Biochemist: The target is a BrnT family toxin from Burkholderiaceae: MRISFDPGKDVANNVKHGISLAMAAEIDWSDVMARPDTRSDYRELREIGFGFIGDRLYCVVFTQRGETFHVISLRKANMREVQDYAASY

The starting antibody Fv, numbered sequentially along each chain, is: VH: EVQLVQSGGDLVQPGGSLRLSCAVSGFTIDDYLMTWVRQAPGRGLEWVSLIGATGKILYADSVKGRFTISRDNSKNTLYLQMNSLRVEDTAVYYCARDDDDVPWVIVFEYWGQGTLVTVSS VL: DIQMTQSPSALSASVGDRVTITCQASQDSTTNVNWYQQKPGKAPKLLIYDASSLHTGVPSRFSGGGSGTDFTFTISSLQPEDIATYYCHQLFNERLTFGQGTKVELK

A model of the two together, with the target as the first chain:
């Protein structure tokens, strides 16, 4: 799976969430549950996905650009998101 | 409703200390990036410090080593401990919270009302 | 250290005028800027984030653009309630930096 990201968003993500966007390459993308991100009127479709790195669930915001996932943000899922993910399984 | 209520502003002499408080409601403080921004009278905005959701702390060079940002999750309160105060630290100090709808940028949607710190002999 | 220079520092315009403010970074941070409005005695209000995205509830007469080191903020038709000081804001090298501000007044 190919991952890309803006360096500036990577810095912001590390400051906010303590994680580099490069860690999105370690997500098990085959099991990611995603939905459209409708929080703003974006020029390209953005998705909010939930997927695992190891045993930990993460929330990833991304857009698909050809064969590459362009990652916009990455953080650990909170308890409610973990519970919602489990209920969807 | 999100609210940030500030307190602790005062008149202090150079070399003195002061602790500012920002009591928050409508959210859990350690879930968000929180910041302090100041504005000297008649001047522009100047970033002072931040604490990220995971506890990462950053300071502006002008305050590093003198100011300490912290939070107390049991009181849902952000603090700024200011030591070795100087006349140029005179400003209105604002606390602010990051916007959870745009996780890919650091922007401040919610602000406290501001509190004045005056450093004068 | 990065410096953010806004131009102009102050301007006067009439109701209905198009107003443009620029923000120039001393180095390319690879981040975009955000724009805040501040009225006297009040905390800043977020208008534009990530160069061009309009924050919720902000009127459509406000817009932003640019990338790299050069960013713009535009009010397409100035209204009396738009009289304020405007600040650009950027993250670079684990520091947050504001421009010096642009005061917009009625002519």
């Amino acid at each position: 799976m190919r991952i890309s990201f803006d360096p500036g968003k990577d810095v912001a993500n590390n400051v906010k969430h303590g994680i580099s966007l490069a860690m999105a390459a370690e997500i098990d993308w085959s099991d990611v549950m995603a939905r459209p991100d409708t929080r703003s009127d974006y020029r390209e479709l953005r998705e909010i996905g939930f997927g695992f790195i190891g045993d930990r669930l993460y929330c990833v915001v991304f857009t698909q650009r050809g064969e590459t996932f362009h990652v916009i943000s990455l953080r650990k899922a909170n308890m409610r998101e973990v519970q919602d993910y489990a209920a969807s399984y | 409703e999100v609210q940030l209520v500030q307190s602790g502003g005062d008149l202090v002499q150079p070399g003195g200390s002061l602790r500012l408080s920002c009591a928050v409601s409508g959210f859990t403080i350690d879930d968000y990036l929180m910041t302090w921004v100041r504005q000297a009278p008649g001047r522009g905005l100047e970033w002072v410090s931040l604490i990220g959701a995971t506890g990462k702390i950053l300071y502006a060079d002008s305050v590093k080593g003198r100011f300490t940002i912290s939070r107390d999750n049991s009181k849902n309160t952000l603090y700024l401990q200011m030591n070795s105060l100087r006349v140029e630290d005179t400003a209105v100090y604002y606390c602010a919270r990051d916007d959870d709808d745009v996780p890919w940028v650091i922007v401040f949607e919610y602000w406290g009302q501001g509190t004045l710190v005056t450093v004068s002999s | 250290d990065i410096q953010m220079t806004q131009s102009p520092s102050a301007l006067s315009a009439s109701v209905g005028d198009r107003v443009t403010i620029t923000c120039q970074a001393s180095q390319d941070s690879t981040t975009n800027v955000n724009w805040y409005q501040q009225k006297p005695g009040k905390a800043p209000k977020l208008l534009i984030y990530d160069a061009s995205s309009l924050h919720t509830g902000v009127p459509s007469r406000f817009s932003g653009g640019g990338s790299g080191t050069d960013f713009t903020f535009t009010i397409s038709s100035l209204q009396p309630e738009d009289i304020a000081t405007y600040y650009c804001h950027q993250l670079f090298n684990e520091r947050l930096t504001f421009g010096q501000g642009t005061k917009v007044e009625l002519k």

Structural biologist: Every structure and binding outcome here is predicted by computation rather than measured.

Biochemist: What comes of heavy D to K at position 98, heavy D to Y at position 101 and light L to N at position 91?

Structural biologist: Heavy D98 forms a salt bridge with target K16, heavy D101 makes a backbone hydrogen bond to target R39, and light L91 rests against target V11 and A12. The trial is predicted to be strongly deleterious. No reliable pose emerges, but a lysine facing target K16 plausibly turns attraction into repulsion.

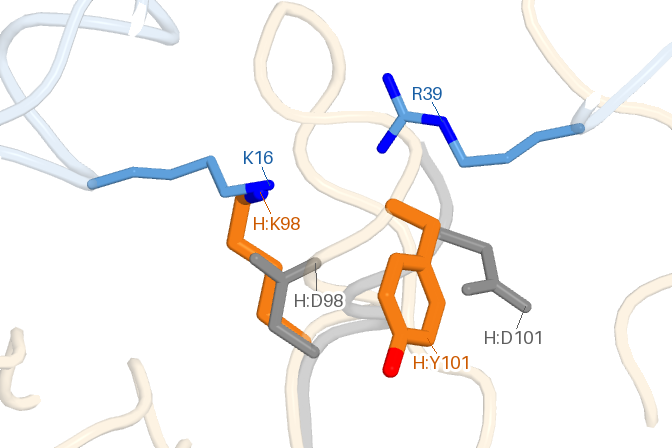
Heavy D to K at position 98 and D to Y at position 101 are overlaid on the earlier pose, with old side chains gray, new ones orange, and target K16 and R39 blue. These views use one predicted model apiece and draw its polar contacts as dashes; a bond that most other predictions lack is treated as absent in the text.

Biochemist: And heavy I to E at position 106 with light L to W at position 91?

Structural biologist: Heavy I106 covers target A12, V15 and K16, while light L91 covers target V11 and A12. Predicted binding is weaker, and the pose uncertain. A charge and a bulky ring probably fit this largely nonpolar helix face poorly.

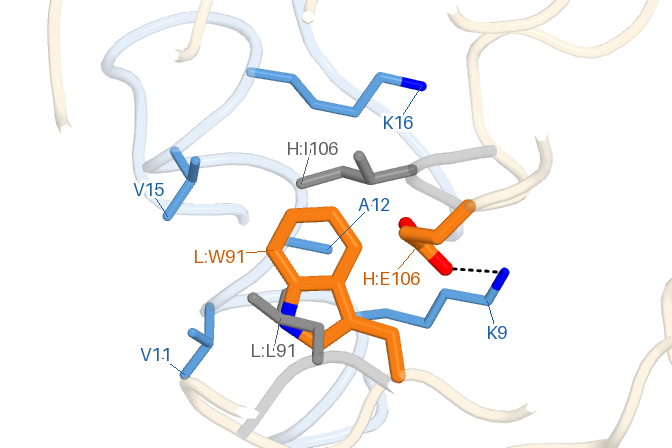
Heavy I to E at position 106 and light L to W at position 91 appear with target K9, V11, A12, V15 and K16.

Biochemist: What about three heavy mutations: L to V at position 33, L to P at position 50 and I to R at position 106?

Structural biologist: Heavy L33 touches target K16, heavy L50 touches target V15, and heavy I106 touches both. This variant is far less likely to bind, by the model, and cannot be placed confidently. Arginine may repel target K16, and proline may distort the antibody backbone.

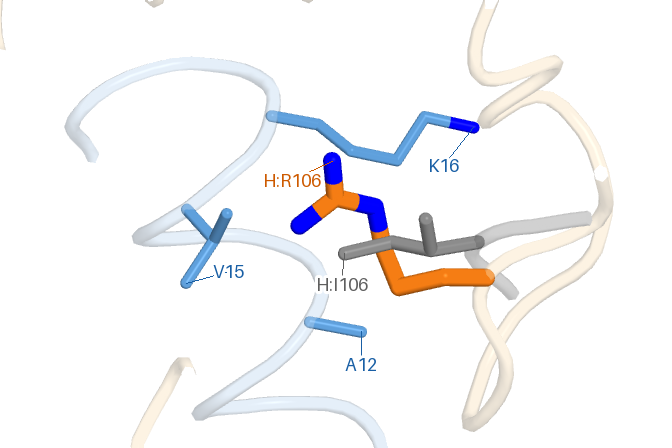
Heavy I to R at position 106 is overlaid on the earlier pose with target A12, V15 and K16.

Biochemist: How do heavy L to I at position 58 and heavy D to M at position 98 fare?

Structural biologist: Heavy L58 leans on target V15, and heavy D98 pairs with target K16. The mutations are predicted to be deleterious. The new contacts are unclear, but methionine cannot form a salt bridge, which is a likely cost.

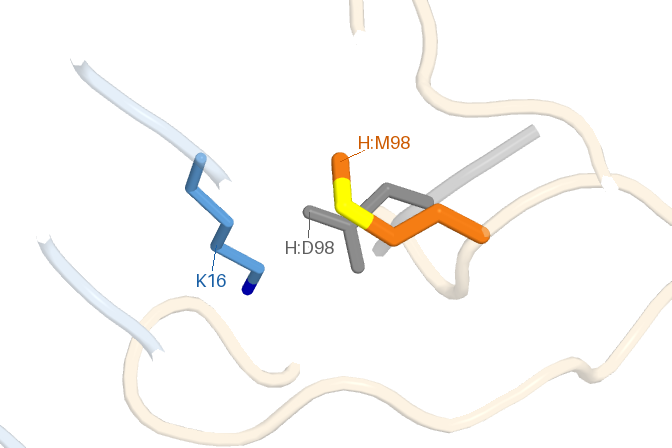
Heavy D to M at position 98 is shown with target K16.

Biochemist: And heavy D to W at position 101 with light E to M at position 94?

Structural biologist: Heavy D101 has its backbone bond to target R39; light E94 grazes target V11, N14 and V15. The modelled interface deteriorates, leaving no dependable pose. Removing two acids may reduce attraction to this basic site.

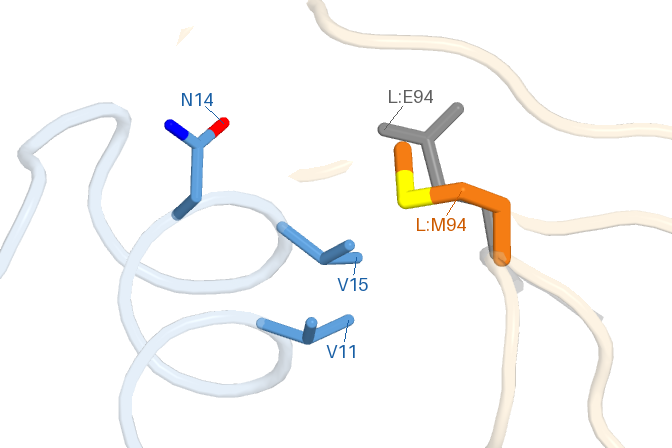
Light E to M at position 94 appears with target V11, N14 and V15.

Biochemist: What about heavy L to Y at position 50 and light Y to Q at position 49?

Structural biologist: Heavy L50 sits against target V15, and light Y49, a framework residue, hydrogen bonds to target S40. Predicted binding is weaker. Without a trustworthy pose, crowding by tyrosine and loss of that bond are only possibilities.

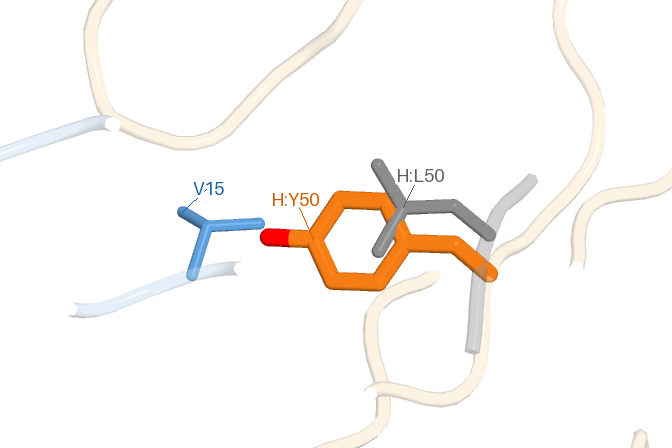
Heavy L to Y at position 50 is shown with target V15.

Biochemist: And, all heavy, T to I at position 54, L to F at position 58 and D to E at position 101?

Structural biologist: The originals contact target H17, V15 and R39, respectively. The trial is predicted to be neutral, so the starting design remains the running best. Heavy I54 reaches target H17 and G18, and heavy F58 keeps target V15, but heavy E101 and V102 lose backbone bonds. Gains and losses may cancel.

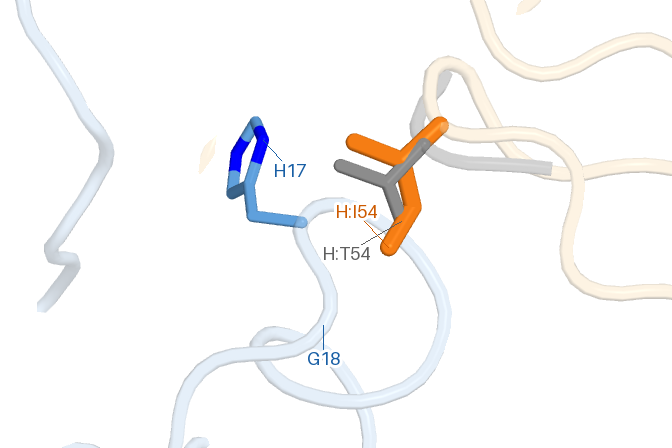
Heavy T to I at position 54 appears with target H17 and G18.

Biochemist: What follows from heavy K to V at position 56 and heavy P to D at position 103?

Structural biologist: Heavy K56 touches target V15. Heavy P103, in CDR-H3, lies against target R39 and S73 and makes a backbone bond to target K16. The pair is predicted to be beneficial and becomes the running best. Heavy D103 gains a salt bridge with target R75 and a backbone bond to target H17, while heavy V56 only brushes the helix. Better charge matching is a likely reason, though neither mutation is tested alone.

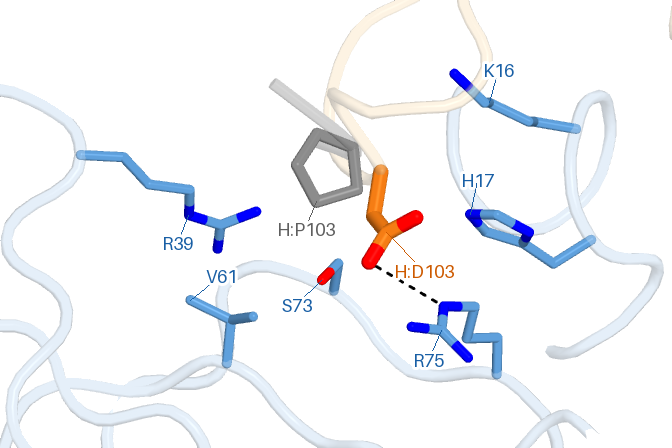
Heavy P to D at position 103 appears with target K16, H17, R39, V61, S73 and R75.

Biochemist: From there, what of heavy V to M at position 56 and light S to L at position 29?

Structural biologist: Heavy V56 skims target N14 and V15, and light S29 skims target G8. Predicted binding is about unchanged. Methionine settles against target V15, while leucine finds no lasting contact, suggesting tolerant edge positions.

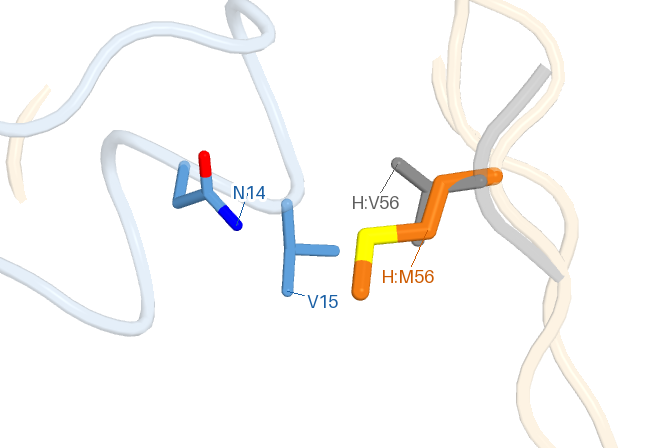
Heavy V to M at position 56 is shown with target N14 and V15.

Biochemist: And, all heavy, V to R at position 56, D to Y at position 98 and D to W at position 103?

Structural biologist: Heavy V56 is peripheral, while the aspartates pair with target K16 and R75. The modelled interface deteriorates and the pose shifts. Heavy R56 stays peripheral, heavy Y98 hydrogen bonds to target K16, and heavy W103 lies against target R39, V61, I72 and S73. That packing apparently cannot replace the salt bridges.

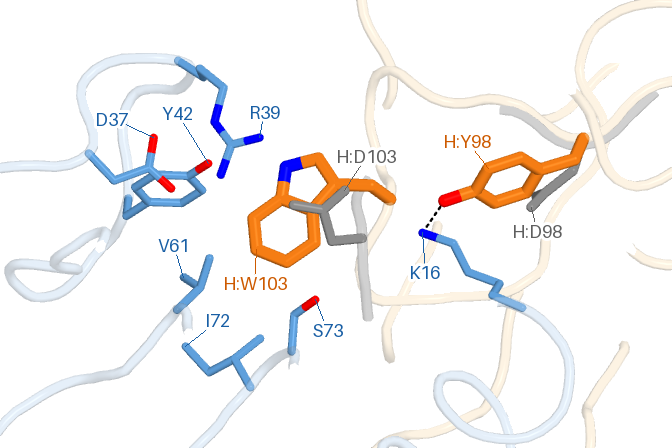
Heavy D to Y at position 98 and D to W at position 103 appear in the new pose with target K16, R39, V61, I72 and S73.

Biochemist: What about heavy D to K at position 103 with light N to D at position 32?

Structural biologist: Heavy D103 engages target H17 and R75; light N32 just reaches target K9. Predicted binding is much weaker. Neither replacement holds a steady contact, and target arginines probably repel the lysine.

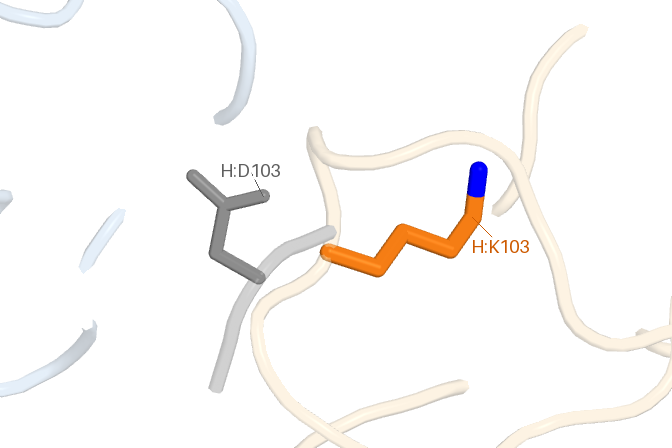
Heavy D to K at position 103 is shown with the earlier binder overlaid on the new pose.

Biochemist: And heavy V to Q at position 102 with light S to H at position 53?

Structural biologist: Heavy V102 makes a backbone bond to target K16, and light S53 hydrogen bonds to target S40. The predicted effect is neutral. Glutamine keeps the backbone bond and histidine rests against target S40, which may explain the tolerance.

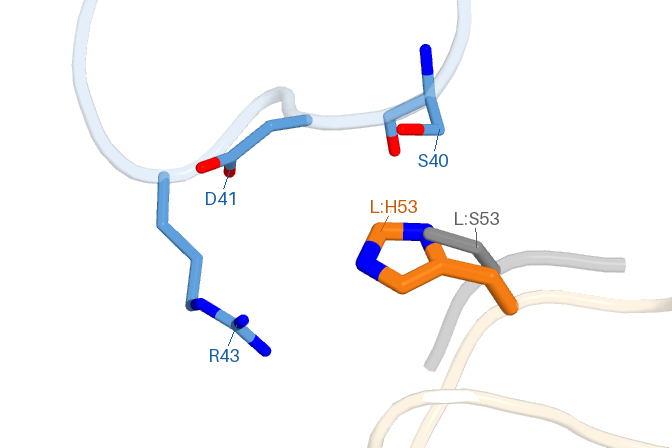
Light S to H at position 53 appears with target S40, D41 and R43.

Biochemist: What comes of heavy D to E at position 100, heavy W to G at position 104 and light T to S at position 30?

Structural biologist: Heavy D100 has no stable contact, heavy W104 lies against target K9, R39 and I72, and light T30 contacts target D6, P7 and G8. The modelled interface improves greatly, and all three mutations enter the running best. Heavy E100 remains free, heavy G104 makes only glancing contacts, and light S30 hydrogen bonds to target D6. Heavy D103 switches its salt bridge from target R75 to R39, despite nearing the acidic target D37. Removing the large ring may let the loop settle better, but no trial isolates it.

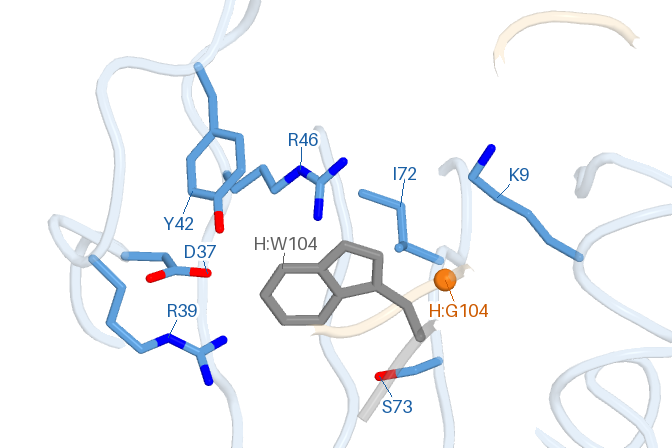
Heavy W to G at position 104 appears with target K9, D37, R39, Y42, R46, I72 and S73.

Biochemist: How about heavy G to A at position 52, heavy V to L at position 105 and light H to Y at position 55?

Structural biologist: Heavy G52 grazes target V15, heavy V105 grazes target A12 and K16, and light H55 has no steady partner. Predicted binding holds level. Heavy L105 gains a backbone bond to target K16, perhaps offsetting packing lost by heavy L33 and L50.

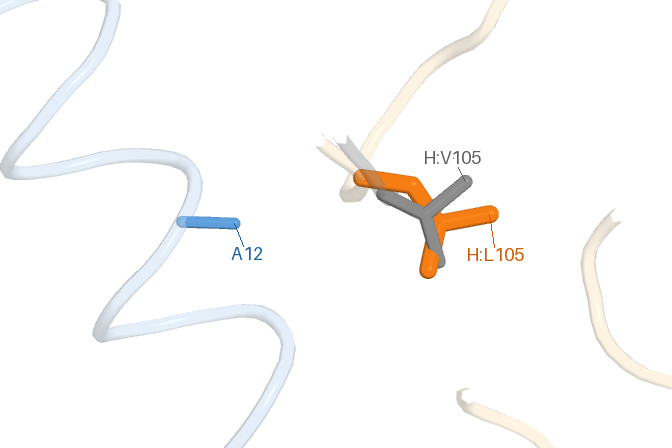
Heavy V to L at position 105 is shown with target A12.

Biochemist: And heavy L to V at position 50, heavy L to Y at position 58 and light S to R at position 53?

Structural biologist: Both leucines press on target V15, and light S53 now meets target Y42. The variant is much less likely to bind, by the model. Heavy Y58 retains target V15, but heavy V50 scarcely reaches it. Light R53 keeps target Y42 and bonds to the backbone of target D41, yet approaches target R46. Repulsion and looser packing could both contribute.

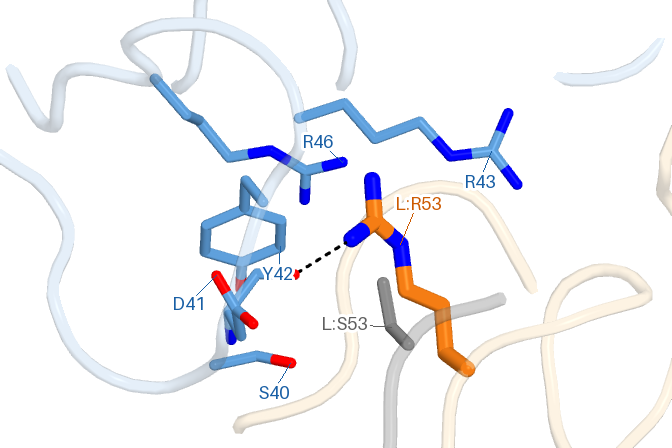
Light S to R at position 53 appears with target S40, D41, Y42, R43 and R46.

Biochemist: What about just heavy G to A at position 52 and heavy V to L at position 105?

Structural biologist: The originals again only brush the target helix, and the pair is predicted to be neutral. The backbone bond to target K16 appears while some helix packing disappears. The similar result suggests that light Y55 made little difference.

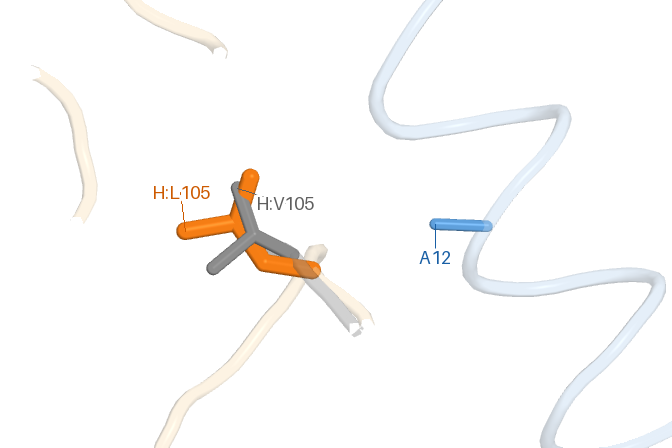
Heavy V to L at position 105 appears with target A12.

Biochemist: And heavy I to V at position 29, heavy D to P at position 103 and light S to Y at position 30?

Structural biologist: Heavy I29 has no regular contact, heavy D103 bonds with target R39 and S73, and light S30 with target D6. Predicted binding is weaker. Heavy V29 stays uninvolved, heavy P103 touches target R39 and V61, and light Y30 touches target D6 and P7. Trading polar bonds for simple packing is the probable cost.

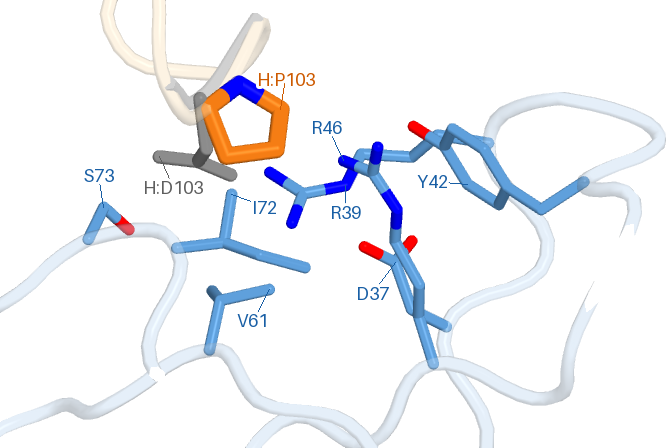
Heavy D to P at position 103 appears with target D37, R39, V61 and S73.

Biochemist: Which design is best overall?

Structural biologist: The one carrying heavy V56, E100, D103 and G104 with light S30. Its modelled interface is confident, and predicted binding is far stronger than at the start: VH: EVQLVQSGGDLVQPGGSLRLSCAVSGFTIDDYLMTWVRQAPGRGLEWVSLIGATGVILYADSVKGRFTISRDNSKNTLYLQMNSLRVEDTAVYYCARDDEDVDGVIVFEYWGQGTLVTVSS VL: DIQMTQSPSALSASVGDRVTITCQASQDSSTNVNWYQQKPGKAPKLLIYDASSLHTGVPSRFSGGGSGTDFTFTISSLQPEDIATYYCHQLFNERLTFGQGTKVELK

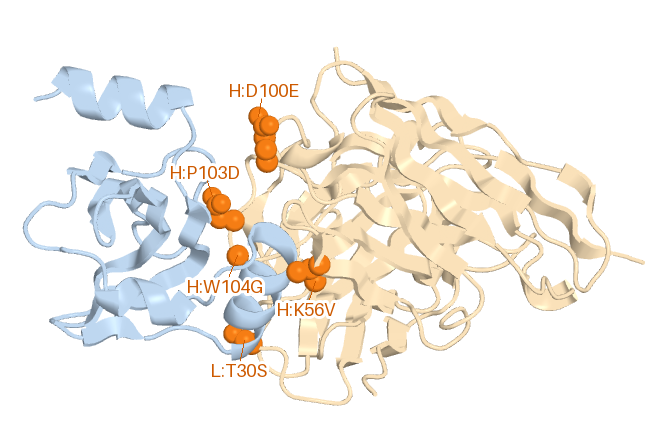
The final complex shows the target in pale blue, the binder in pale orange and the mutated side chains as orange spheres.

Biochemist: So what does this target want from a binder?

Structural biologist: Mutations come in groups, so individual preferences are inferences. The predictions favor aliphatic side chains at heavy 33, 50 and 106 and light 91, covering the target helix around V11, A12, V15 and K16, with leucine or perhaps phenylalanine at heavy 58. They favor acids facing basic residues: heavy D98 for target K16, heavy D103 for target R39, and the unvaried light D50 for target K9 and R46. Glycine at heavy 104 and small polar residues at light 30 to 32, bonding to target D6 and K9, accompany the best result.

They disfavor replacing the acids at heavy 98 and 103, putting a charge at heavy 106, reshaping the leucines at heavy 50 and light 91, and bringing positive side chains near the target's lysines and arginines.